The target is the bacterial 3-deoxy-D-manno-octulosonate 8-phosphate phosphatase KdsC.

Target sequence: MQSLKEKAKSIRLFILDVDGILTTGAIYHGSNGFEMRGFHIHDGLGIKLLQKAGITVAVISGKKSEPVEKRMRELNIQHAYLGHENKLPAYEELKQQLQLKDHEIAYMGDDLPDLPLLKRAGLSITVPGTPEVISQAVDFITKKKPGKGAVREVCDWLLEAQDRYQSVIQSYLV

Starting minibinder sequence: GPIEYAVSSIEVNGHVYTVPHPTDKALIKQEVKKVEARVKEMEKSADPDDVEEMKNVLEVLRLLAQ

Here is the predicted structure of the unmutated complex.
């Protein structure tokens, strides 16, 4: 059985759910087409840091919406599978496209639609407050809450496990 | 003519909100009033975290209305 650090060293792809992972799960729906989700700025920087380090970040979401699409563009996330209620085909397609194995993939999700991916990914991650069937099935539970830095926590941990965090910090000091 | 539409990104309290919205300021101001009333009602009994999130939504709308 590999340690968590050993699993994290192998990761080349980090796949995220959106609602309940990058967001709190709250969505504001207003009149006249208003629709809002809040995305934590620290999560956004964490994703950009992983990309700079050569780790691919992807999104698989059961919902498709313009706010999510715009956020993916802002973060330069080129592998976004939105509107996929059954997430497994998207996971397998992405794995094939990038020529990766399960042990090179981290998946972060929070509910039953994520379970097939959480069981397959080499490193499985959830957030506090998820159903017991999810929290008992994962390798790692973040200390930070969804939409409030949970994704950033994982980004920093992956960078540290791969001995890349100090190099990233130094790039901001010059 | 049809309602003109934009998508804005606005940062409030450490969060980025990507918001499809009408460009007509009158419609945005109507939404401000709806959310002001919603926040006032929520402050009576809702979870403080939910009140905070709705207050962030209100601030986003006020910035769009300017």
């Amino acid at each position: 059985m590999q340690s968590l650090k050993e699993k994290a060293k192998s990761i080349r792809l980090f796949i995220l759910d959106v609602d309940g992972i990058l967001t709190t799960g709250a969505i504001y729906h207003g009149s006249n087409g208003f629709e809002m989700r809040g995305f934590h700025i620290h999560d956004g920087l964490g994703i950009k840091l992983l990309q700079k380090a050569g780790i691919t970040v992807a999104v698989i979401s059961g919902k498709k919406s313009e706010p999510v699409e715009k956020r993916m563009r802002e973060l330069n996330i080129q592998h976004a599978y939105l509107g996929h209620e059954n997430k497994l085909p998207a996971y397998e397609e992405l794995k094939q496209q990038l020529q990766l194995k399960d042990h090179e993939i981290a998946y972060m999700g929070d509910d039953l639609p994520d379970l097939p991916l959480l069981k397959r990914a080499g490193l499985s991650i959830t957030v506090p407050g998820t159903p017991e069937v999810i929290s008992q099935a994962v390798d790692f539970i973040t200390k930070k809450k969804p939409g409030k830095g949970a994704v950033r926590e994982v980004c920093d941990w992956l960078l540290e496990a791969q001995d890349r965090y100090q190099s990233v910090i130094q790039s901001y000091l010059v | 003519g049809p309602i003109e539409y934009a998508v804005s990104s606005i940062e409030v309290n450490g969060h980025v909100y990507t918001v499809p919205h009408p460009t007509d300021k009158a419609l945005i101001k109507q939404e401000v009033k709806k959310v002001e009333a919603r926040v006032k009602e929520m402050e009576k009994s809702a979870d403080p975290d939910d009140v905070e999130e709705m207050k962030n939504v209100l601030e986003v709308l006020r910035l769009l209305a300017q």

All structures and effects on binding described here are computed rather than measured, so they may be mistaken.

The first candidate carries V60L and ranks worse than the starting design, which remains the baseline. Position 60, in the binder's second helix, lies against target M36 whether it holds valine or leucine. The longer side chain finds no new partner and may fit less comfortably in the same space.

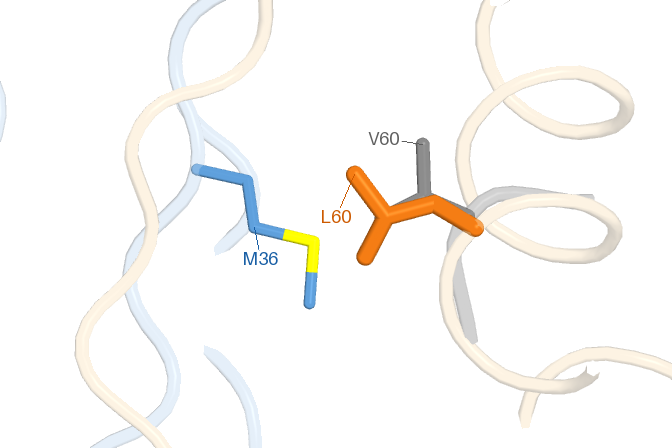
V60L beside target M36, with the old side chain in gray, the new one in orange and the target in blue. These views use one predicted model apiece and draw its polar contacts as dashes; a bond that most other predictions lack is treated as absent in the text.

Combining S9K in the first strand with V57L in the second helix gives a far poorer predicted binder. The hydrogen bond from binder S9 to target E74 becomes a salt bridge, and L57 keeps the valine's contacts with target Y28 and M36. The binder's second strand gains contact with target I41 but loses contacts with G38, P67 and R71. The larger side chains may disturb how that strand sits, although their effects cannot be separated.

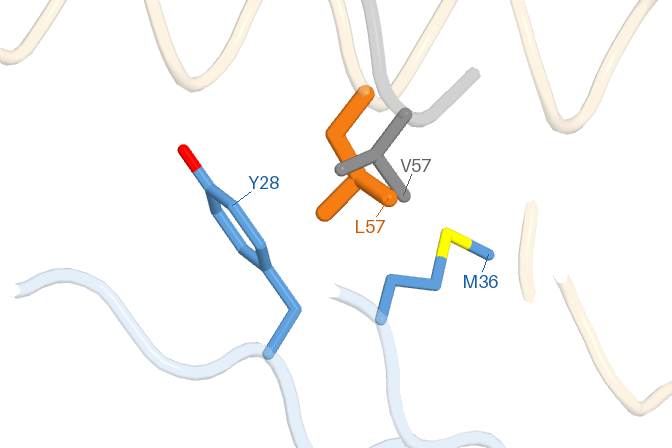
V57L with target Y28 and M36.

E31S, in the first helix, is predicted to weaken binding. Binder E31 hydrogen-bonds to target Y28 and the backbone of target S31, while resting against target G30, S31 and F34. Serine keeps the F34 contact and bonds to target N32 instead, so it is probably too short to span the same patch.

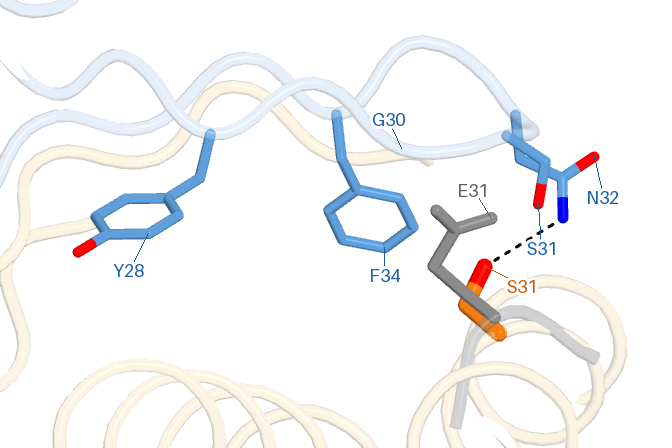
E31S among target Y28, G30, S31, N32 and F34.

With E31Y at the same position, the predicted effect is also negative. Tyrosine retains contact with target G30 and F34 and the bond to the target S31 backbone, but it does not bond to target Y28. Binder E53 picks up a bond to Y28, apparently without making up the difference. Greater reach alone does not seem to replace glutamate here.

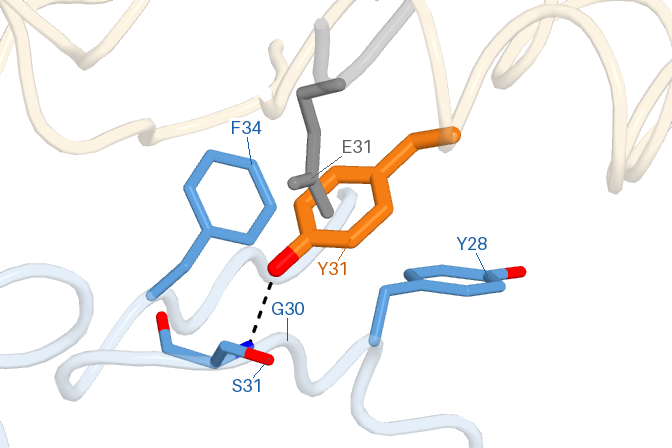
E31Y with target Y28, G30, S31 and F34.

The candidate with L27T, also in the first helix, ranks about the same as the baseline and is not carried forward. Both leucine and threonine touch N32 in a target loop, which suggests that this contact does not depend on a large hydrophobic side chain.

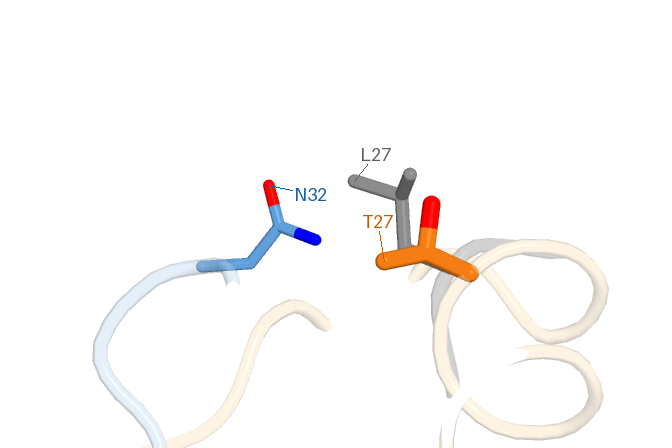
L27T next to target N32.

Together, I28L in the first helix and E53R in the second rank worse. Binder L28 meets target F34 just as isoleucine does. Position 53 changes more, as the reversal of charge trades a hydrogen bond to target T24 for a simple contact with target A26. The missing bond is a plausible cost, but neither substitution is tested alone.

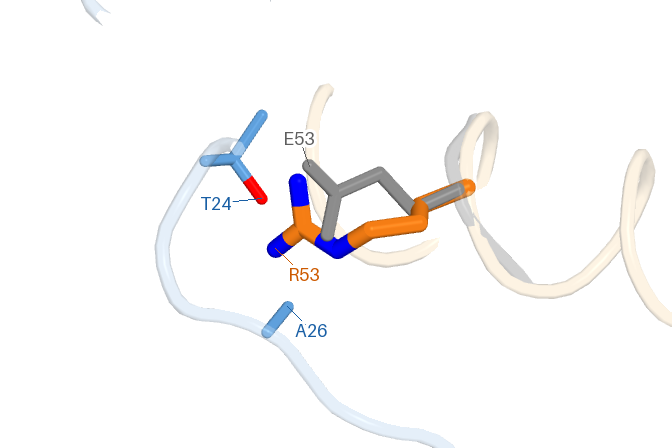
E53R with target T24 and A26.

H15F, in the second strand, is predicted to strengthen binding and becomes the baseline. Binder H15 lies along target G38, F39 and H40 and hydrogen-bonds to the backbone of target G147. Phenylalanine gives up that bond while covering the same stretch of the target strand. A larger, less polar ring may therefore be worth more here than the hydrogen bond.

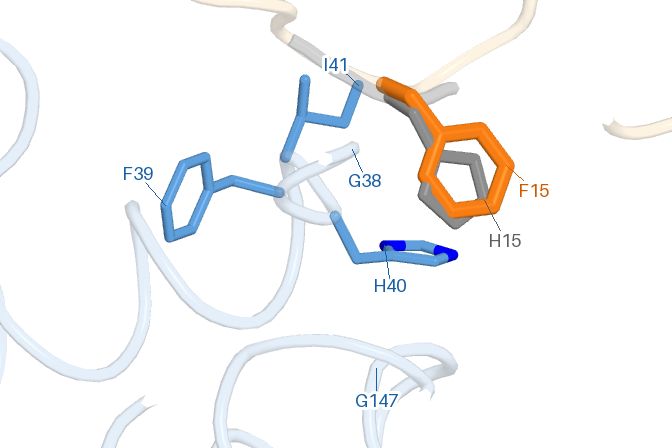
H15F with target G38, F39, H40, I41 and G147.

On this baseline, T18N with E31M has a strongly negative predicted effect. In the second strand, N18 keeps the threonine's bond to the target P67 backbone and adds bonds to target E74 and the R37 backbone, but loses contact with target R71. Binder M31 touches only target F34, without the glutamate's hydrogen bonds to target Y28 and S31. Those losses may outweigh the new bonds, though either substitution could be responsible.

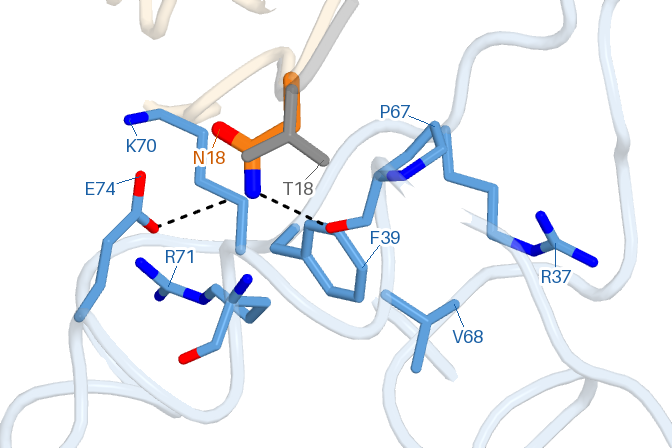
T18N amid target R37, F39, P67, K70, R71 and E74.

Pairing Y17F in the second strand with M54R in the second helix yields a better predicted binder, and both substitutions are carried forward. Without its hydroxyl, the ring at position 17 contacts target M36 and G38 in place of R37 and G38. Binder R54 lies against target Y28, as methionine does. Backbone hydrogen bonds also appear between binder T18 and target R37 and between binder P20 and target E35. This longer strand pairing may explain the gain, which cannot be assigned to either substitution alone.

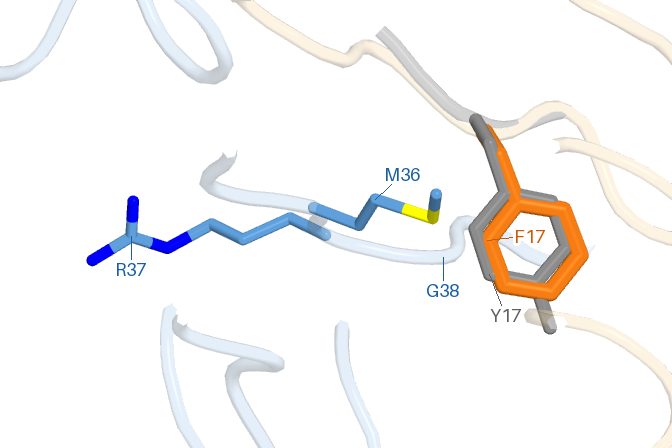
Y17F alongside target M36, R37 and G38.

V60L, now made on the updated baseline, ranks far worse. Leucine again keeps the contact with target M36, but binder F17 loses its own contact with that methionine, and the backbone bond between binder P20 and target E35 disappears. Both tests of this substitution are consistent with limited room around M36.

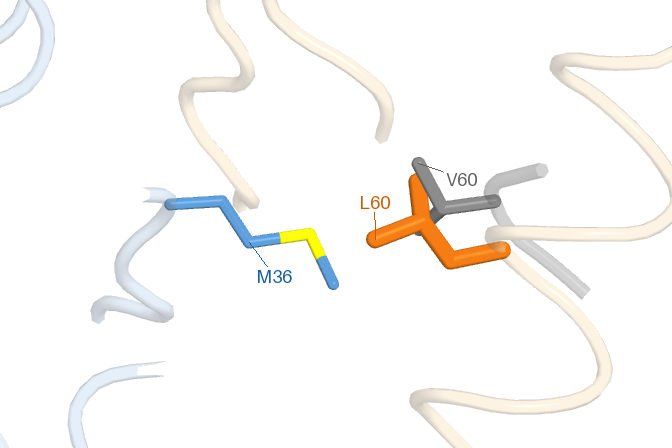
V60L and target M36 in the updated baseline.

The predicted effect of K34L, in the first helix, is negative. Binder K34 donates a hydrogen bond to target S31, whereas leucine has no polar tip and only grazes that serine. The backbone bonds to target E35 and R37 are lost as well, so the lysine may help hold the binder in a position that allows strand pairing.

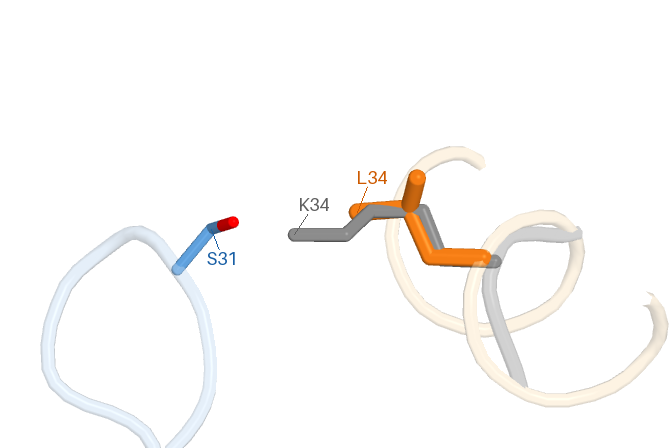
K34L near target S31.

T18H and E31H together are predicted to weaken binding greatly. Binder H18 gains a hydrogen bond to target E74 but lacks the backbone pairing with target R37, and binder S9 loses its own bond to E74. Binder H31 still bonds to the target S31 backbone, but no longer to target Y28. The ring at position 18 may be displacing useful interactions, although the paired change leaves this uncertain.

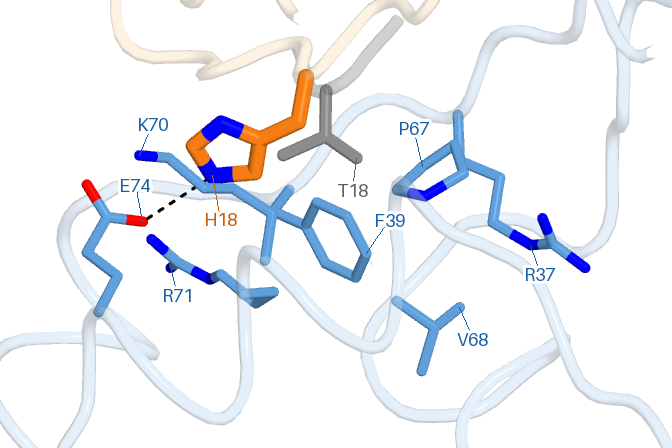
T18H surrounded by target R37, F39, P67, K70, R71 and E74.

The S9N candidate is a far poorer predicted binder. Asparagine hydrogen-bonds to target E74 as serine does, but its neighbors in the first strand lose contacts: binder V7 with target E66 and K70, and binder E11 with target I41. A longer side chain may reach E74 only by pushing the strand away. The earlier candidate containing S9K is compatible with a preference for a small residue here.

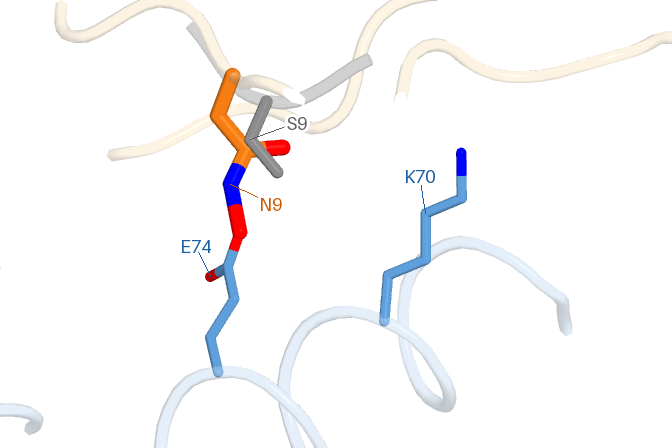
S9N with target K70 and E74.

V16T, in the second strand, has a large negative predicted effect. Binder V16 pairs its backbone with target F39 and rests against target R71, while threonine keeps no stable contact with the target. Binder T18 also loses touch with R71. Since valine and threonine are similar in shape, the likely cause is a hydroxyl placed where the site favors a methyl group.

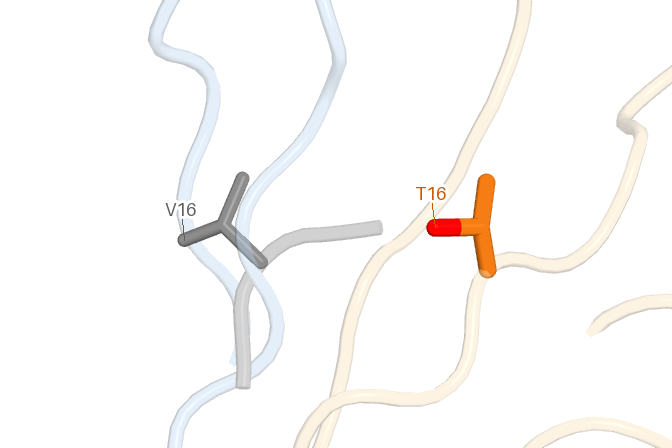
V16T with the old binder superimposed on the new pose, and no target residue near enough to draw.

With G14L, in the loop before the second strand, the design ranks far worse. Binder G14 forms a backbone hydrogen bond with target I41. In the candidate the pose shifts, so that L14 pairs with target F39 and binder V12 takes over I41, while first-strand contacts with target E66, K70 and E74 are lost. Glycine's small size and flexible backbone may be what permits the original alignment of the strands.

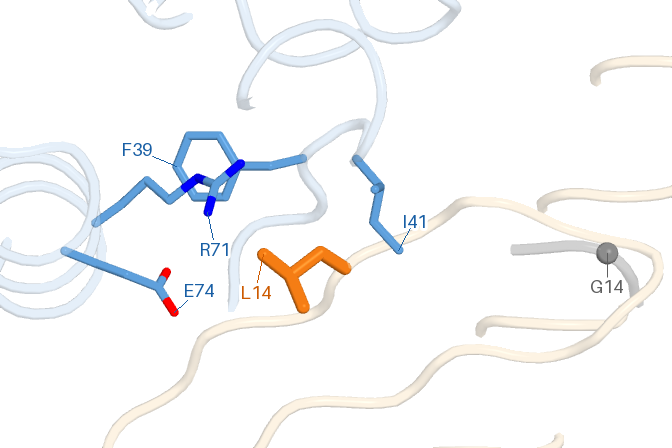
G14L with target F39, I41, R71 and E74, the old binder overlaid on the new pose.

A candidate combining I3L near the N terminus with F15R is predicted to bind much more weakly. Binder I3 only brushes target N32, and leucine has no lasting contact there. Binder R15 hydrogen-bonds to the backbones of target G38 and G147 but loses the ring's contact with target H40. As with H15F, a nonpolar ring seems preferable to a bond with G147, though a contribution from I3L cannot be excluded.

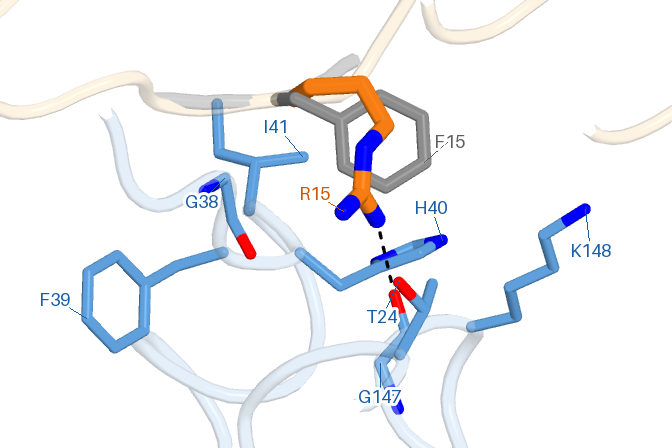
F15R with target G38, F39, H40, G147 and K148.

P20L, in the second strand, has a positive predicted effect and joins the baseline. Leucine preserves the backbone bond to target E35 and the contact with target P67, while giving up the proline's packing against target E35 and E66. Elsewhere, binder Y5 bonds to the target N32 backbone, binder F15 reaches target K148 and binder V19 meets target F34, although binder P22 loses its contacts. Removing the proline ring may let the strand settle more favorably, but the mixed contacts give no clear explanation.

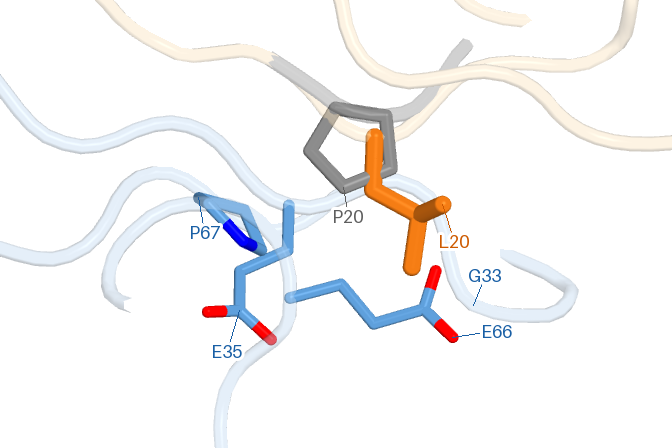
P20L with target G33, E35, E66 and P67.

G14V combined with T18N ranks far worse than this baseline. Binder G14 and T18 supply backbone bonds to target I41 and R37, respectively, but the candidate cannot be placed reliably on the target, so its contacts cannot be interpreted. The outcome agrees with the earlier changes at both positions without showing which matters more.

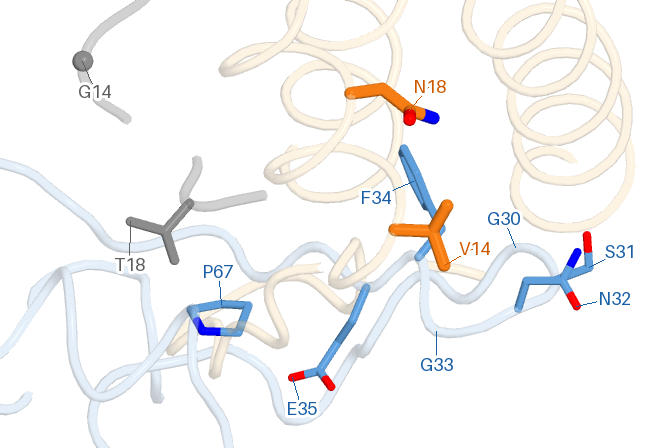
G14V and T18N overlaid on the earlier design's pose, with target G30 through E35 and P67.

R38K, in the first helix, leaves predicted binding essentially unchanged, and the baseline keeps arginine. Binder R38 hydrogen-bonds to the backbones of target H29 and G30, whereas lysine bonds only to H29. Either long, positively charged side chain appears adequate.

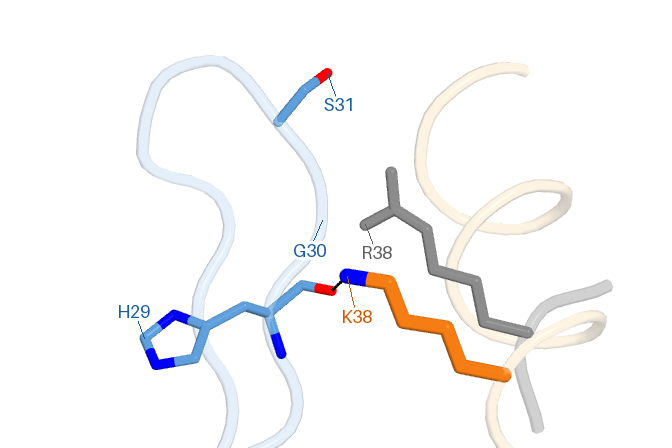
R38K beside target H29, G30 and S31.

The best design overall carries H15F, Y17F, P20L and M54R. It ranks far better than the starting design, and its interface is predicted with confidence.

Final sequence: GPIEYAVSSIEVNGFVFTVLHPTDKALIKQEVKKVEARVKEMEKSADPDDVEERKNVLEVLRLLAQ

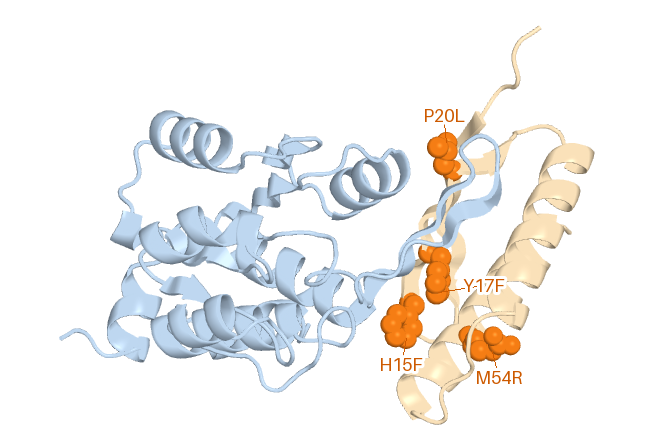
The final complex, with the target in pale blue, the binder in pale orange and the side chains that differ from the start as orange spheres.

For this target, the predictions favor a binder strand that runs along target E35 to I41, with backbone hydrogen bonds from binder positions 14, 16, 18 and 20. The preferred residues are glycine at 14, a nonpolar aromatic ring at 15, valine at 16 and leucine over proline at 20. Threonine appears to suit 18, although its replacements are tested only alongside other substitutions. Likewise, F17 and R54 are supported only as a pair.

Around that strand, the predictions favor a small hydrogen-bonding residue at binder position 9, facing target E74, and a compact valine at 60 and possibly 57, against target M36. In the binder's first helix, glutamate at 31 and lysine at 34 provide the preferred polar contacts with target S31, while position 27 tolerates threonine and 38 tolerates lysine. The changes to avoid in the binder are a bulky side chain at 14, a hydroxyl at 16, added length at 9 or 60, and removal of the charged groups at 31 and 34. An extra hydrogen bond or salt bridge is not expected to help if it comes at the cost of the strand's pairing and nonpolar contacts.